The starting design is a nanobody modelled against a lipoprotein, whose sequence here may cover just one domain. Every structure and outcome below is computed, and none comes from a binding experiment.

Starting design: QLQLVESGGGLVQAGGSMRLSCAASGTGFPYVMGWHRQAPGKQRELVAKIILVLPLYDDSVKGRFTISRDNTKNTVYLQMNSLKVEDTAVYYCAAIILQDEDRTYWGQGTQVTVSS

Target: MTQHLMTPVKVNAITAMAMAFALTCQAQTPEKSPEPSVDRMPVKDARVLMVMALQAPDGQAHGTLTGESADAISQRFKANTPISIDVTTDKRYRQPGCSRLKVTFWQDGVWLPGAQAPRKQSIEFGINYCLDGMPPKSLQ

Structure prediction before any mutation:
């Protein structure tokens, strides 16, 4: 746990970007194309997804936060969309079952205090994590 | 603007239990809430924090302390079991809000004293 005790988490507001091209319609496919749904496991505890990511061949796990906490967060943000959780692997350590994971919580349609429009809100952080729930003994 | 109101500190015998509470009020959403402590002559150190719903613990308290959060009340709790003399410290509630991610808001601190 000590590594992430020393750094604040990163919070991102994700905004759409418009691209302009000189003479062709090739830029008509903006990055906002509907993405295919990712299969998402409903979870009350993000740690389930972190364990799954440690064991997955592609180092990933995707879920939706459920339960009273999810309802309370959505009510606070005036959102009626799911709270999504993405876990990816930045590095697998030599110690078996231990990795550096990137965990992202995100939600569309969030209304922050004073905002004139809703936005996608994203909270992203890294964590050194092992299958036994302990930090790795070495970061190699 | 966020205000943190702590309660629950005091004196307890080693092996005992104590629960700390911290309520957040004001503007902004405190997406991180947690507890730090400062023992005499030592630097302030993280005890536990909860990022939305994900609890994280310092190794020295894992298995003995439990952090939890009631998001309907923006309140964070620290249940401290199997207390040791080395847990004696001033415990500070801390929070980070989405609109001011670079700033940590602090409570006034509450003394926890574990007697042998």
């Amino acid at each position: 746990m000590t590594q992430h005790l020393m750094t604040p988490v990163k919070v991102n507001a994700i905004t759409a970007m418009a691209m302009a091209f000189a003479l062709t319609c090739q830029a008509q496919t903006p990055e906002k194309s509907p993405e295919p749904s990712v299969d998402r496991m409903p979870v009350k505890d993000a740690r389930v997804l972190m364990v799954m990511a440690l064991q997955a061949p592609d180092g990933q796990a995707h879920g939706t936060l459920t339960g009273e906490s999810a309802d309370a967060i959505s009510q606070r943000f005036k959102a009626n969309t799911p709270i999504s959780i993405d876990v990816t692997t930045d590095k697998r350590y030599r110690q078996p079952g231990c990795s550096r994971l990137k965990v992202t919580f995100w939600q569309d349609g969030v209304w922050l205090p004073g905002a004139q429009a809703p936005r996608k809100q994203s909270i992203e952080f890294g964590i050194n994590y092992c299958l036994d729930g302990m930090p790795p003994k070495s970061l190699q | 603007q966020l205000q943190l109101v702590e309660s629950g500190g005091g004196l307890v015998q080693a092996g005992g239990s104590m629960r700390l509470s911290c309520a957040a009020s004001g503007t902004g959403f405190p997406y991180v809430m947690g507890w730090h402590r400062q023992a005499p002559g030592k630097q302030r150190e993280l005890v536990a924090k909860i990022i939305l719903v994900l609890p994280l613990y310092d190794d020295s308290v894992k298995g003995r302390f439990t952090i939890s959060r009631d998001n309907t009340k923006n309140t964070v709790y620290l249940q401290m079991n199997s207390l040791k003399v080395e847990d004696t410290a001033v415990y500070y509630c801390a929070a980070i809000i989405l609109q001011d991610e670079d700033r940590t808001y602090w409570g006034q601190g509450t003394q926890v004293t574990v007697s042998s």

The fit is largely hydrophobic. In CDR1, binder Phe29 rests on target Arg76 and Phe77, and binder Tyr31 on target Val9, Val11 and Ile123. CDR2 lays aliphatic side chains across target strands bearing Phe105 and Phe125, and against nearby helices. From CDR3, Leu98 reaches target Val11, Phe77, Gln121 and Ile123.

Each mutant is made from the incumbent, the best design so far. All edits are in the binder, and each chain is numbered sequentially.

## Positions 29 and 56

What do Phe29Glu and Leu56Tyr do together? Predicted binding is reduced. Phe29 lies against target Arg76 and Phe77, and Leu56 against target His4 and Ile127. The mutant cannot be placed reliably, and neither edit can be singled out.

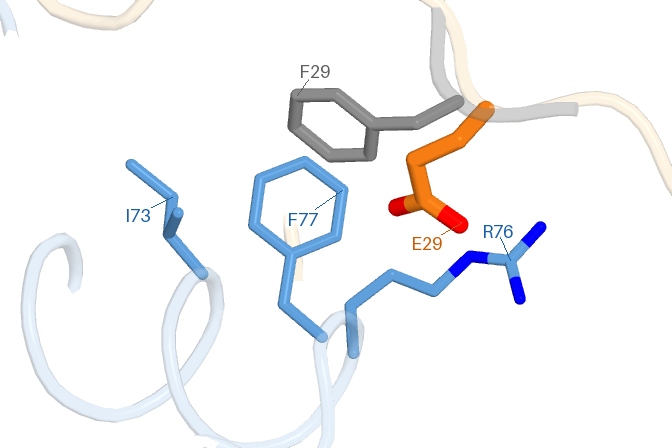
Phe29Glu overlaid on the earlier pose near target Arg76 and Phe77, with the old side chain gray, the new orange and target residues blue. Each close-up shows one of several predicted models, with close polar atoms joined by dashes; a bond that most other predictions lack is treated as absent in the text.

## Positions 56 and 99

How does Leu56Phe fare with Gln99Glu? Predicted binding is much stronger, and both edits enter the incumbent. Position 56 keeps target Ile127 and exchanges His4 for Phe125, plausibly a good aromatic pairing. Position 99 loses its hydrogen bond to the target Pro113 backbone, while binder Leu54 gains target Ala46 and Phe105. The credit belongs to the pair.

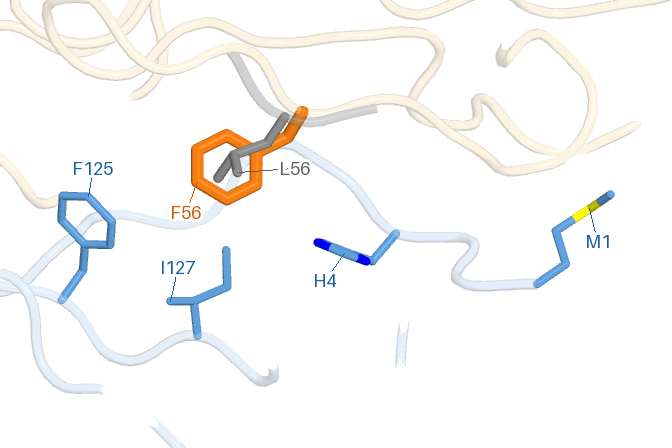
Leu56Phe beside target His4, Phe125 and Ile127.

## Positions 31 and 51

What follows from Tyr31Gln and Ile51Phe? They are expected to reduce affinity greatly. In the incumbent, Tyr31 hydrogen-bonds to the target Val9 backbone amid nonpolar packing, and Ile51 meets target Phe125. Lost packing or crowding could be responsible, but the mutant's pose is uncertain.

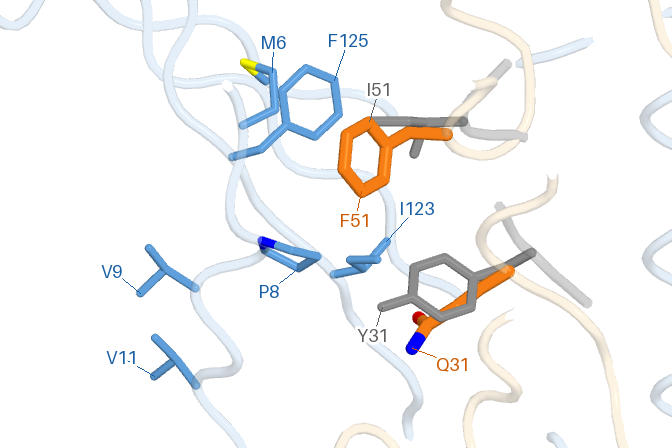
Tyr31Gln and Ile51Phe near target Val9, Val11, Ile123 and Phe125.

## Position 99

What about Glu99Ile? This mutant scores far below the incumbent, with no dependable pose. Glu99 only grazes target Leu112 and Pro113, so these contacts do not explain the drop.

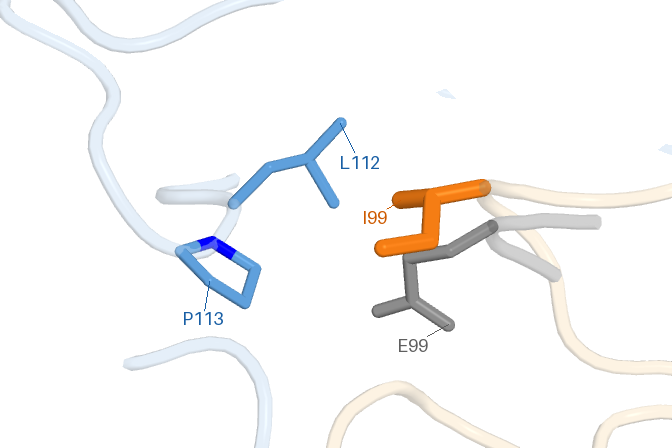
Glu99Ile beside target Leu112 and Pro113.

## Position 98

How does Leu98Tyr compare? Predicted binding is weaker. Leucine touches target Val11, Phe77, Gln121 and Ile123, whereas tyrosine retains only Gln121. Hydrogen bonds elsewhere to target Met6 and Arg76 also disappear. The larger, flat ring may fit this recess poorly.

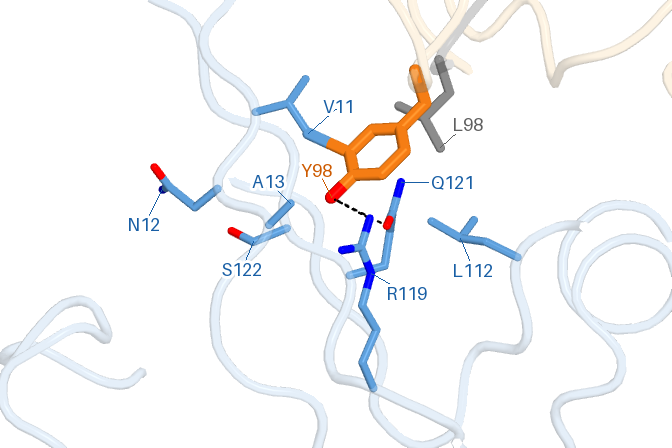
Leu98Tyr near target Val11, Leu112 and Gln121.

## Positions 53 and 98

What happens with Val53Ile and Leu98Arg? The mutant is expected to be a much weaker binder. Position 53 still meets target Leu65 and Phe105. Arg98 keeps target Gln121 and hydrogen-bonds to the Ser122 backbone, but leaves leucine's nonpolar partners as the binder shifts. Charge may suit this patch badly, though the edits are not separated.

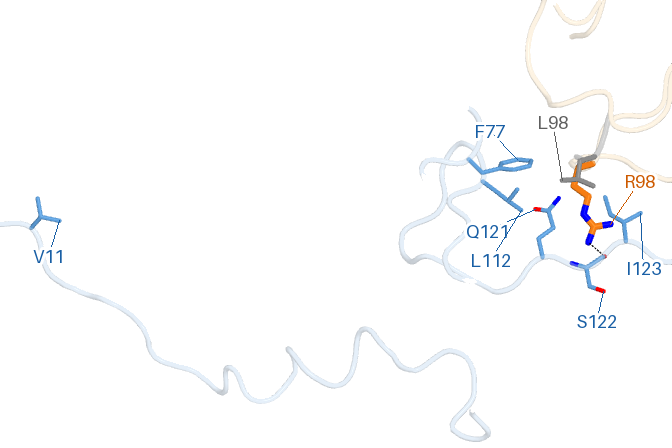
Leu98Arg near target Phe77, Gln121 and Ser122.

## Position 29

What does Phe29Val do? Predicted binding is sharply reduced, and no trustworthy pose emerges. Valine is hydrophobic but probably too short to replace a ring lying against target Arg76 and Phe77.

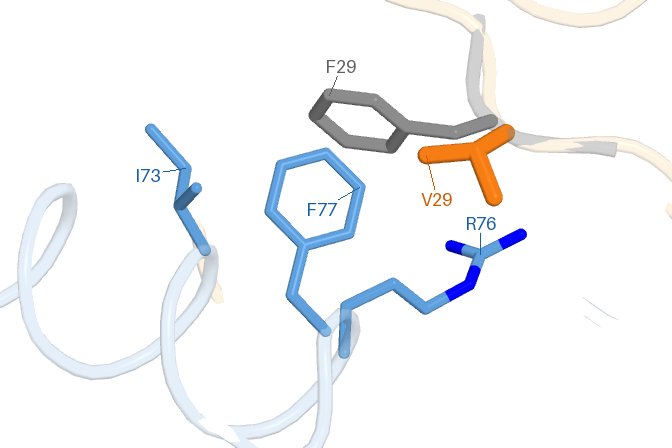
Phe29Val overlaid on the earlier pose, by target Ile73, Arg76 and Phe77.

## Position 98 again

Where does Leu98Ile stand? Predicted binding is essentially unchanged, so leucine stays. Isoleucine holds target Gln121 and Ile123 while releasing Val11 and Phe77. Aliphatic character and size seem to matter more than keeping every contact.

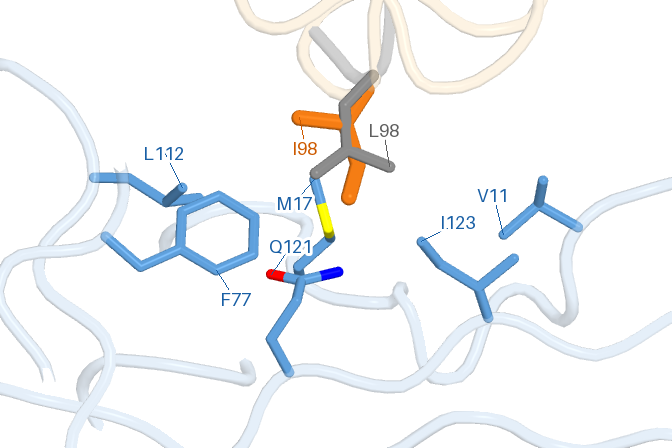
Leu98Ile among target Val11, Phe77, Gln121 and Ile123.

## Positions 34 and 54

What comes of Gly34Trp with Leu54Arg? Predicted binding is far weaker. Gly34 just brushes target Met6, while Leu54 nestles among target Ala46, Arg47, Met50, Phe105 and Phe125. Tryptophan's bulk or a positive charge near target Arg47 could interfere, but there is no reliable pose to check.

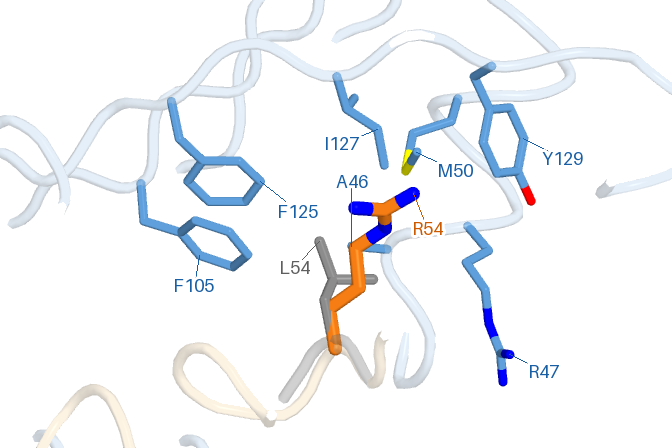
Leu54Arg overlaid on the earlier pose, among target Arg47, Met50, Phe105 and Phe125.

## Position 101

How does Glu101Ile fare? It is expected to reduce affinity substantially. Either side chain touches target Val11, so the local contact offers no explanation. Farther away, binder His36 loses its packing and hydrogen bond with target Met6, which may contribute.

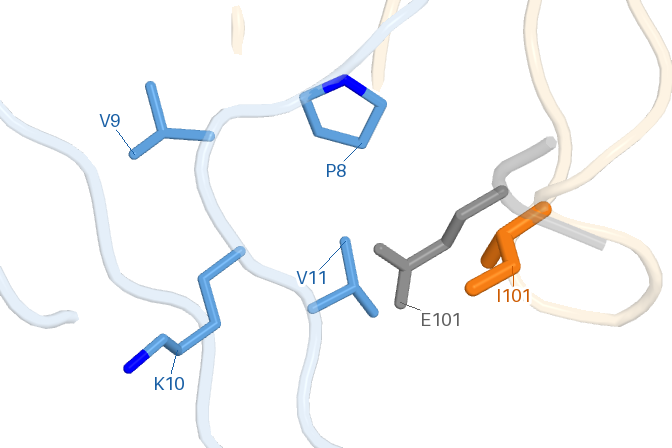
Glu101Ile beside target Lys10 and Val11.

## Positions 29 and 31

What is the effect of Phe29Gln plus Tyr31His? The mutant scores far below the incumbent, and its placement is unresolved. Smaller polar groups may poorly replace the rings covering target Arg76 and Phe77 on one side and Val9, Val11 and Ile123 on the other.

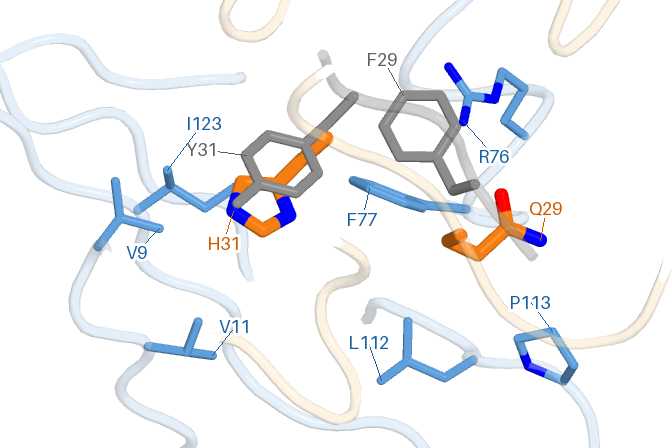
Phe29Gln and Tyr31His near target Val9, Val11, Arg76 and Phe77.

## Positions 54 and 94

And Leu54Phe with Ala94Val? Predicted binding is greatly reduced. Leu54 sits between a target helix and strands, and Ala94 against target Met6. Both edits add bulk, so crowding is plausible, although no credible pose confirms it.

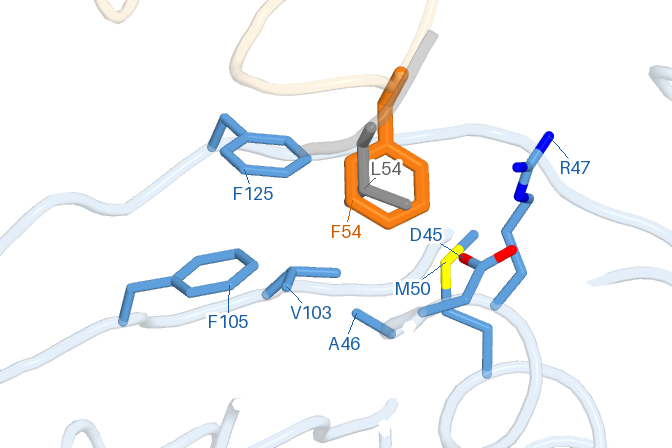
Leu54Phe among target Arg47, Met50, Phe105 and Phe125.

## Position 32

What does Val32Ile do? It is expected to enhance affinity and is carried into the incumbent. Valine touches only target Met6, while isoleucine also reaches Pro8 and Val9. This added nonpolar packing apparently outweighs a lost hydrogen bond between binder Asn74 and target Arg76.

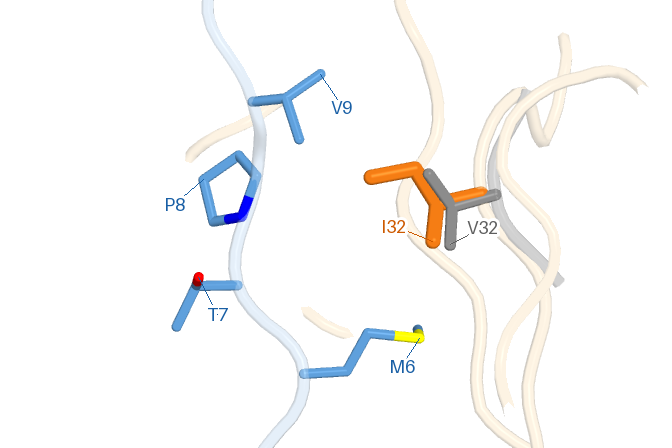
Val32Ile beside target Met6, Pro8 and Val9.

## Position 94

How does Ala94Phe compare? Predicted binding is weaker. Alanine now lightly touches target Met6, but phenylalanine finds no lasting partner. The binder shifts, and its Ile32 loses target Met6, Pro8 and Val9, suggesting that the ring disturbs the fit indirectly.

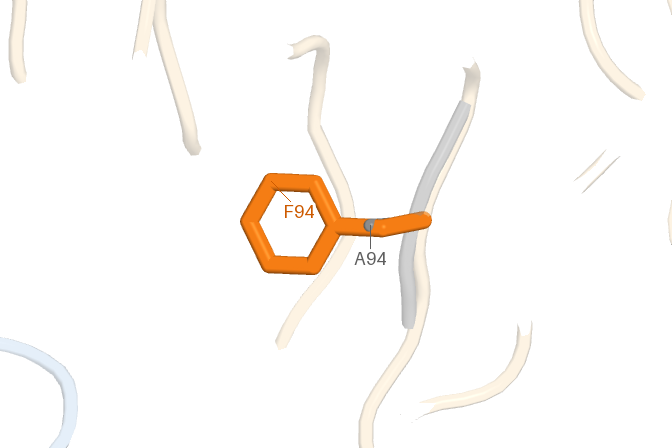
Ala94Phe, with the earlier binder overlaid on the new pose.

## Position 31

What happens with Tyr31Phe? The mutant is expected to be a weaker binder. The ring keeps target Val11 and Ile123 and adds packing with Met6 and Val9, but the hydrogen bond to the Val9 backbone is gone. Binder His36 also lets go of target Met6. Despite new contacts elsewhere with target Leu5, the hydroxyl appears worth keeping.

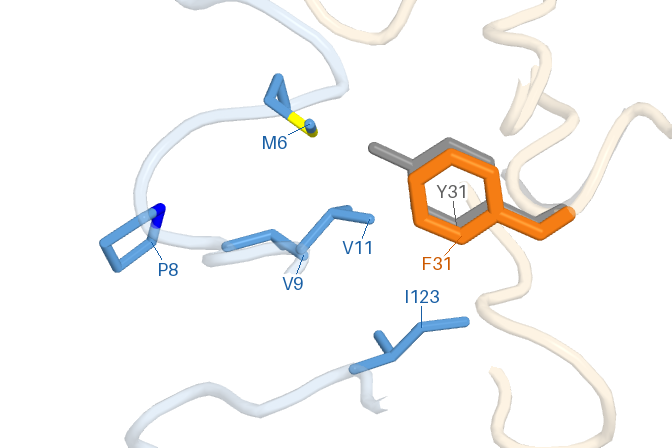
Tyr31Phe near target Met6, Val9, Val11 and Ile123.

## Positions 29 and 52

What do Phe29Gln and Leu52Gln bring? Predicted binding is much weaker, with no convincing pose. Phe29 covers target Arg76 and Phe77, and Leu52 covers target Phe105 and Ile123. Polar amides are probably a poor match for these mostly greasy surfaces.

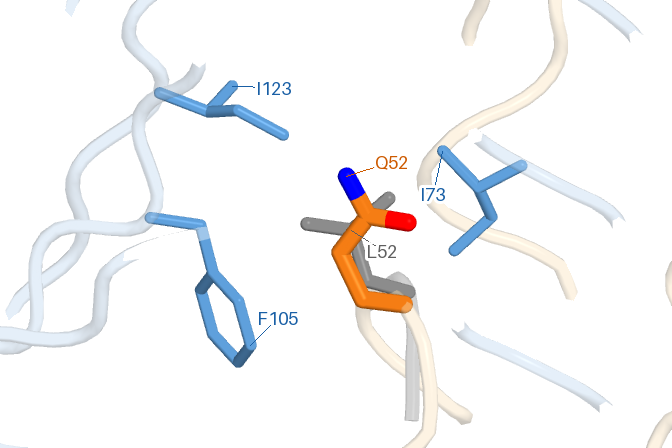
Leu52Gln beside target Ile73, Phe105 and Ile123.

## Positions 28 and 98

Where do Gly28Gln and Leu98Ser leave the design? It scores far below the incumbent. Position 28 loses its backbone hydrogen bond to target Arg76, and position 98 trades leucine's packing for a hydrogen bond to target Gln121. Either loss could matter.

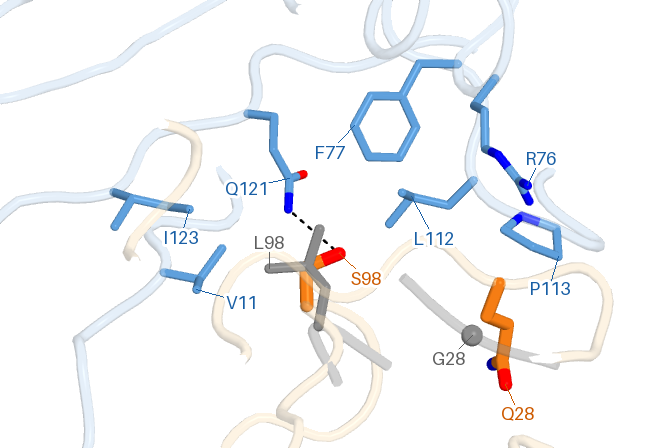
Gly28Gln and Leu98Ser near target Arg76, Phe77, Pro113 and Gln121.

## Positions 32 and 98

What results from Ile32Val with Leu98Asp? Predicted binding is heavily reduced. In a shifted pose, Val32 loses target Met6, Pro8 and Val9, and Asp98 merely skims target Leu112 and Gln121. The pair undoes an earlier gain and brings charge to a nonpolar patch, so both edits may contribute.

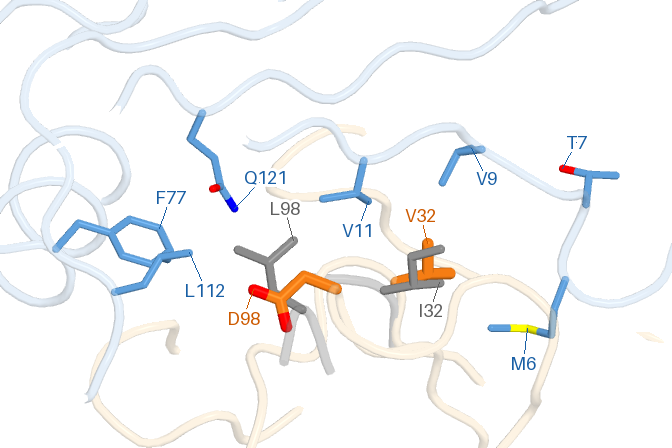
Ile32Val and Leu98Asp near target Met6, Val9, Leu112 and Gln121.

## What the target wants

The best design carries Val32Ile, Leu56Phe and Gln99Glu. Its predicted binding is far stronger than the starting design's, with moderate confidence in the modelled interface.

Final design: QLQLVESGGGLVQAGGSMRLSCAASGTGFPYIMGWHRQAPGKQRELVAKIILVLPFYDDSVKGRFTISRDNTKNTVYLQMNSLKVEDTAVYYCAAIILEDEDRTYWGQGTQVTVSS

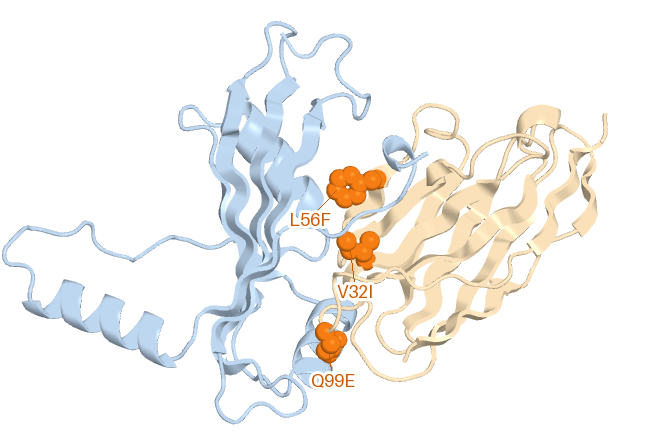
The final complex, with the target pale blue, the binder pale orange, and Val32Ile, Leu56Phe and Gln99Glu as orange spheres.

The predictions favor a broad, closely fitted hydrophobic surface. In CDR1, that means aromatic Phe29 against target Arg76 and Phe77, Tyr31 with its hydrogen-bonding hydroxyl, and Ile32 along the target's N-terminal loop. In CDR2, aliphatic residues 51 to 54 and Phe56 cover the area around target Phe105 and Phe125, although the evidence here comes only from paired edits. In CDR3, position 98 suits leucine or isoleucine.

Polar residues also appear to matter. Binder His36 hydrogen-bonds to the target Met6 backbone, and glutamate is favored over isoleucine at binder positions 99 and 101. In the final model, binder Glu99 forms a salt bridge with target Arg76.

The predictions argue against shrinking binder position 29 or enlarging position 94 and, mostly from paired edits, against putting polar or charged side chains at 29, 52, 54 or 98.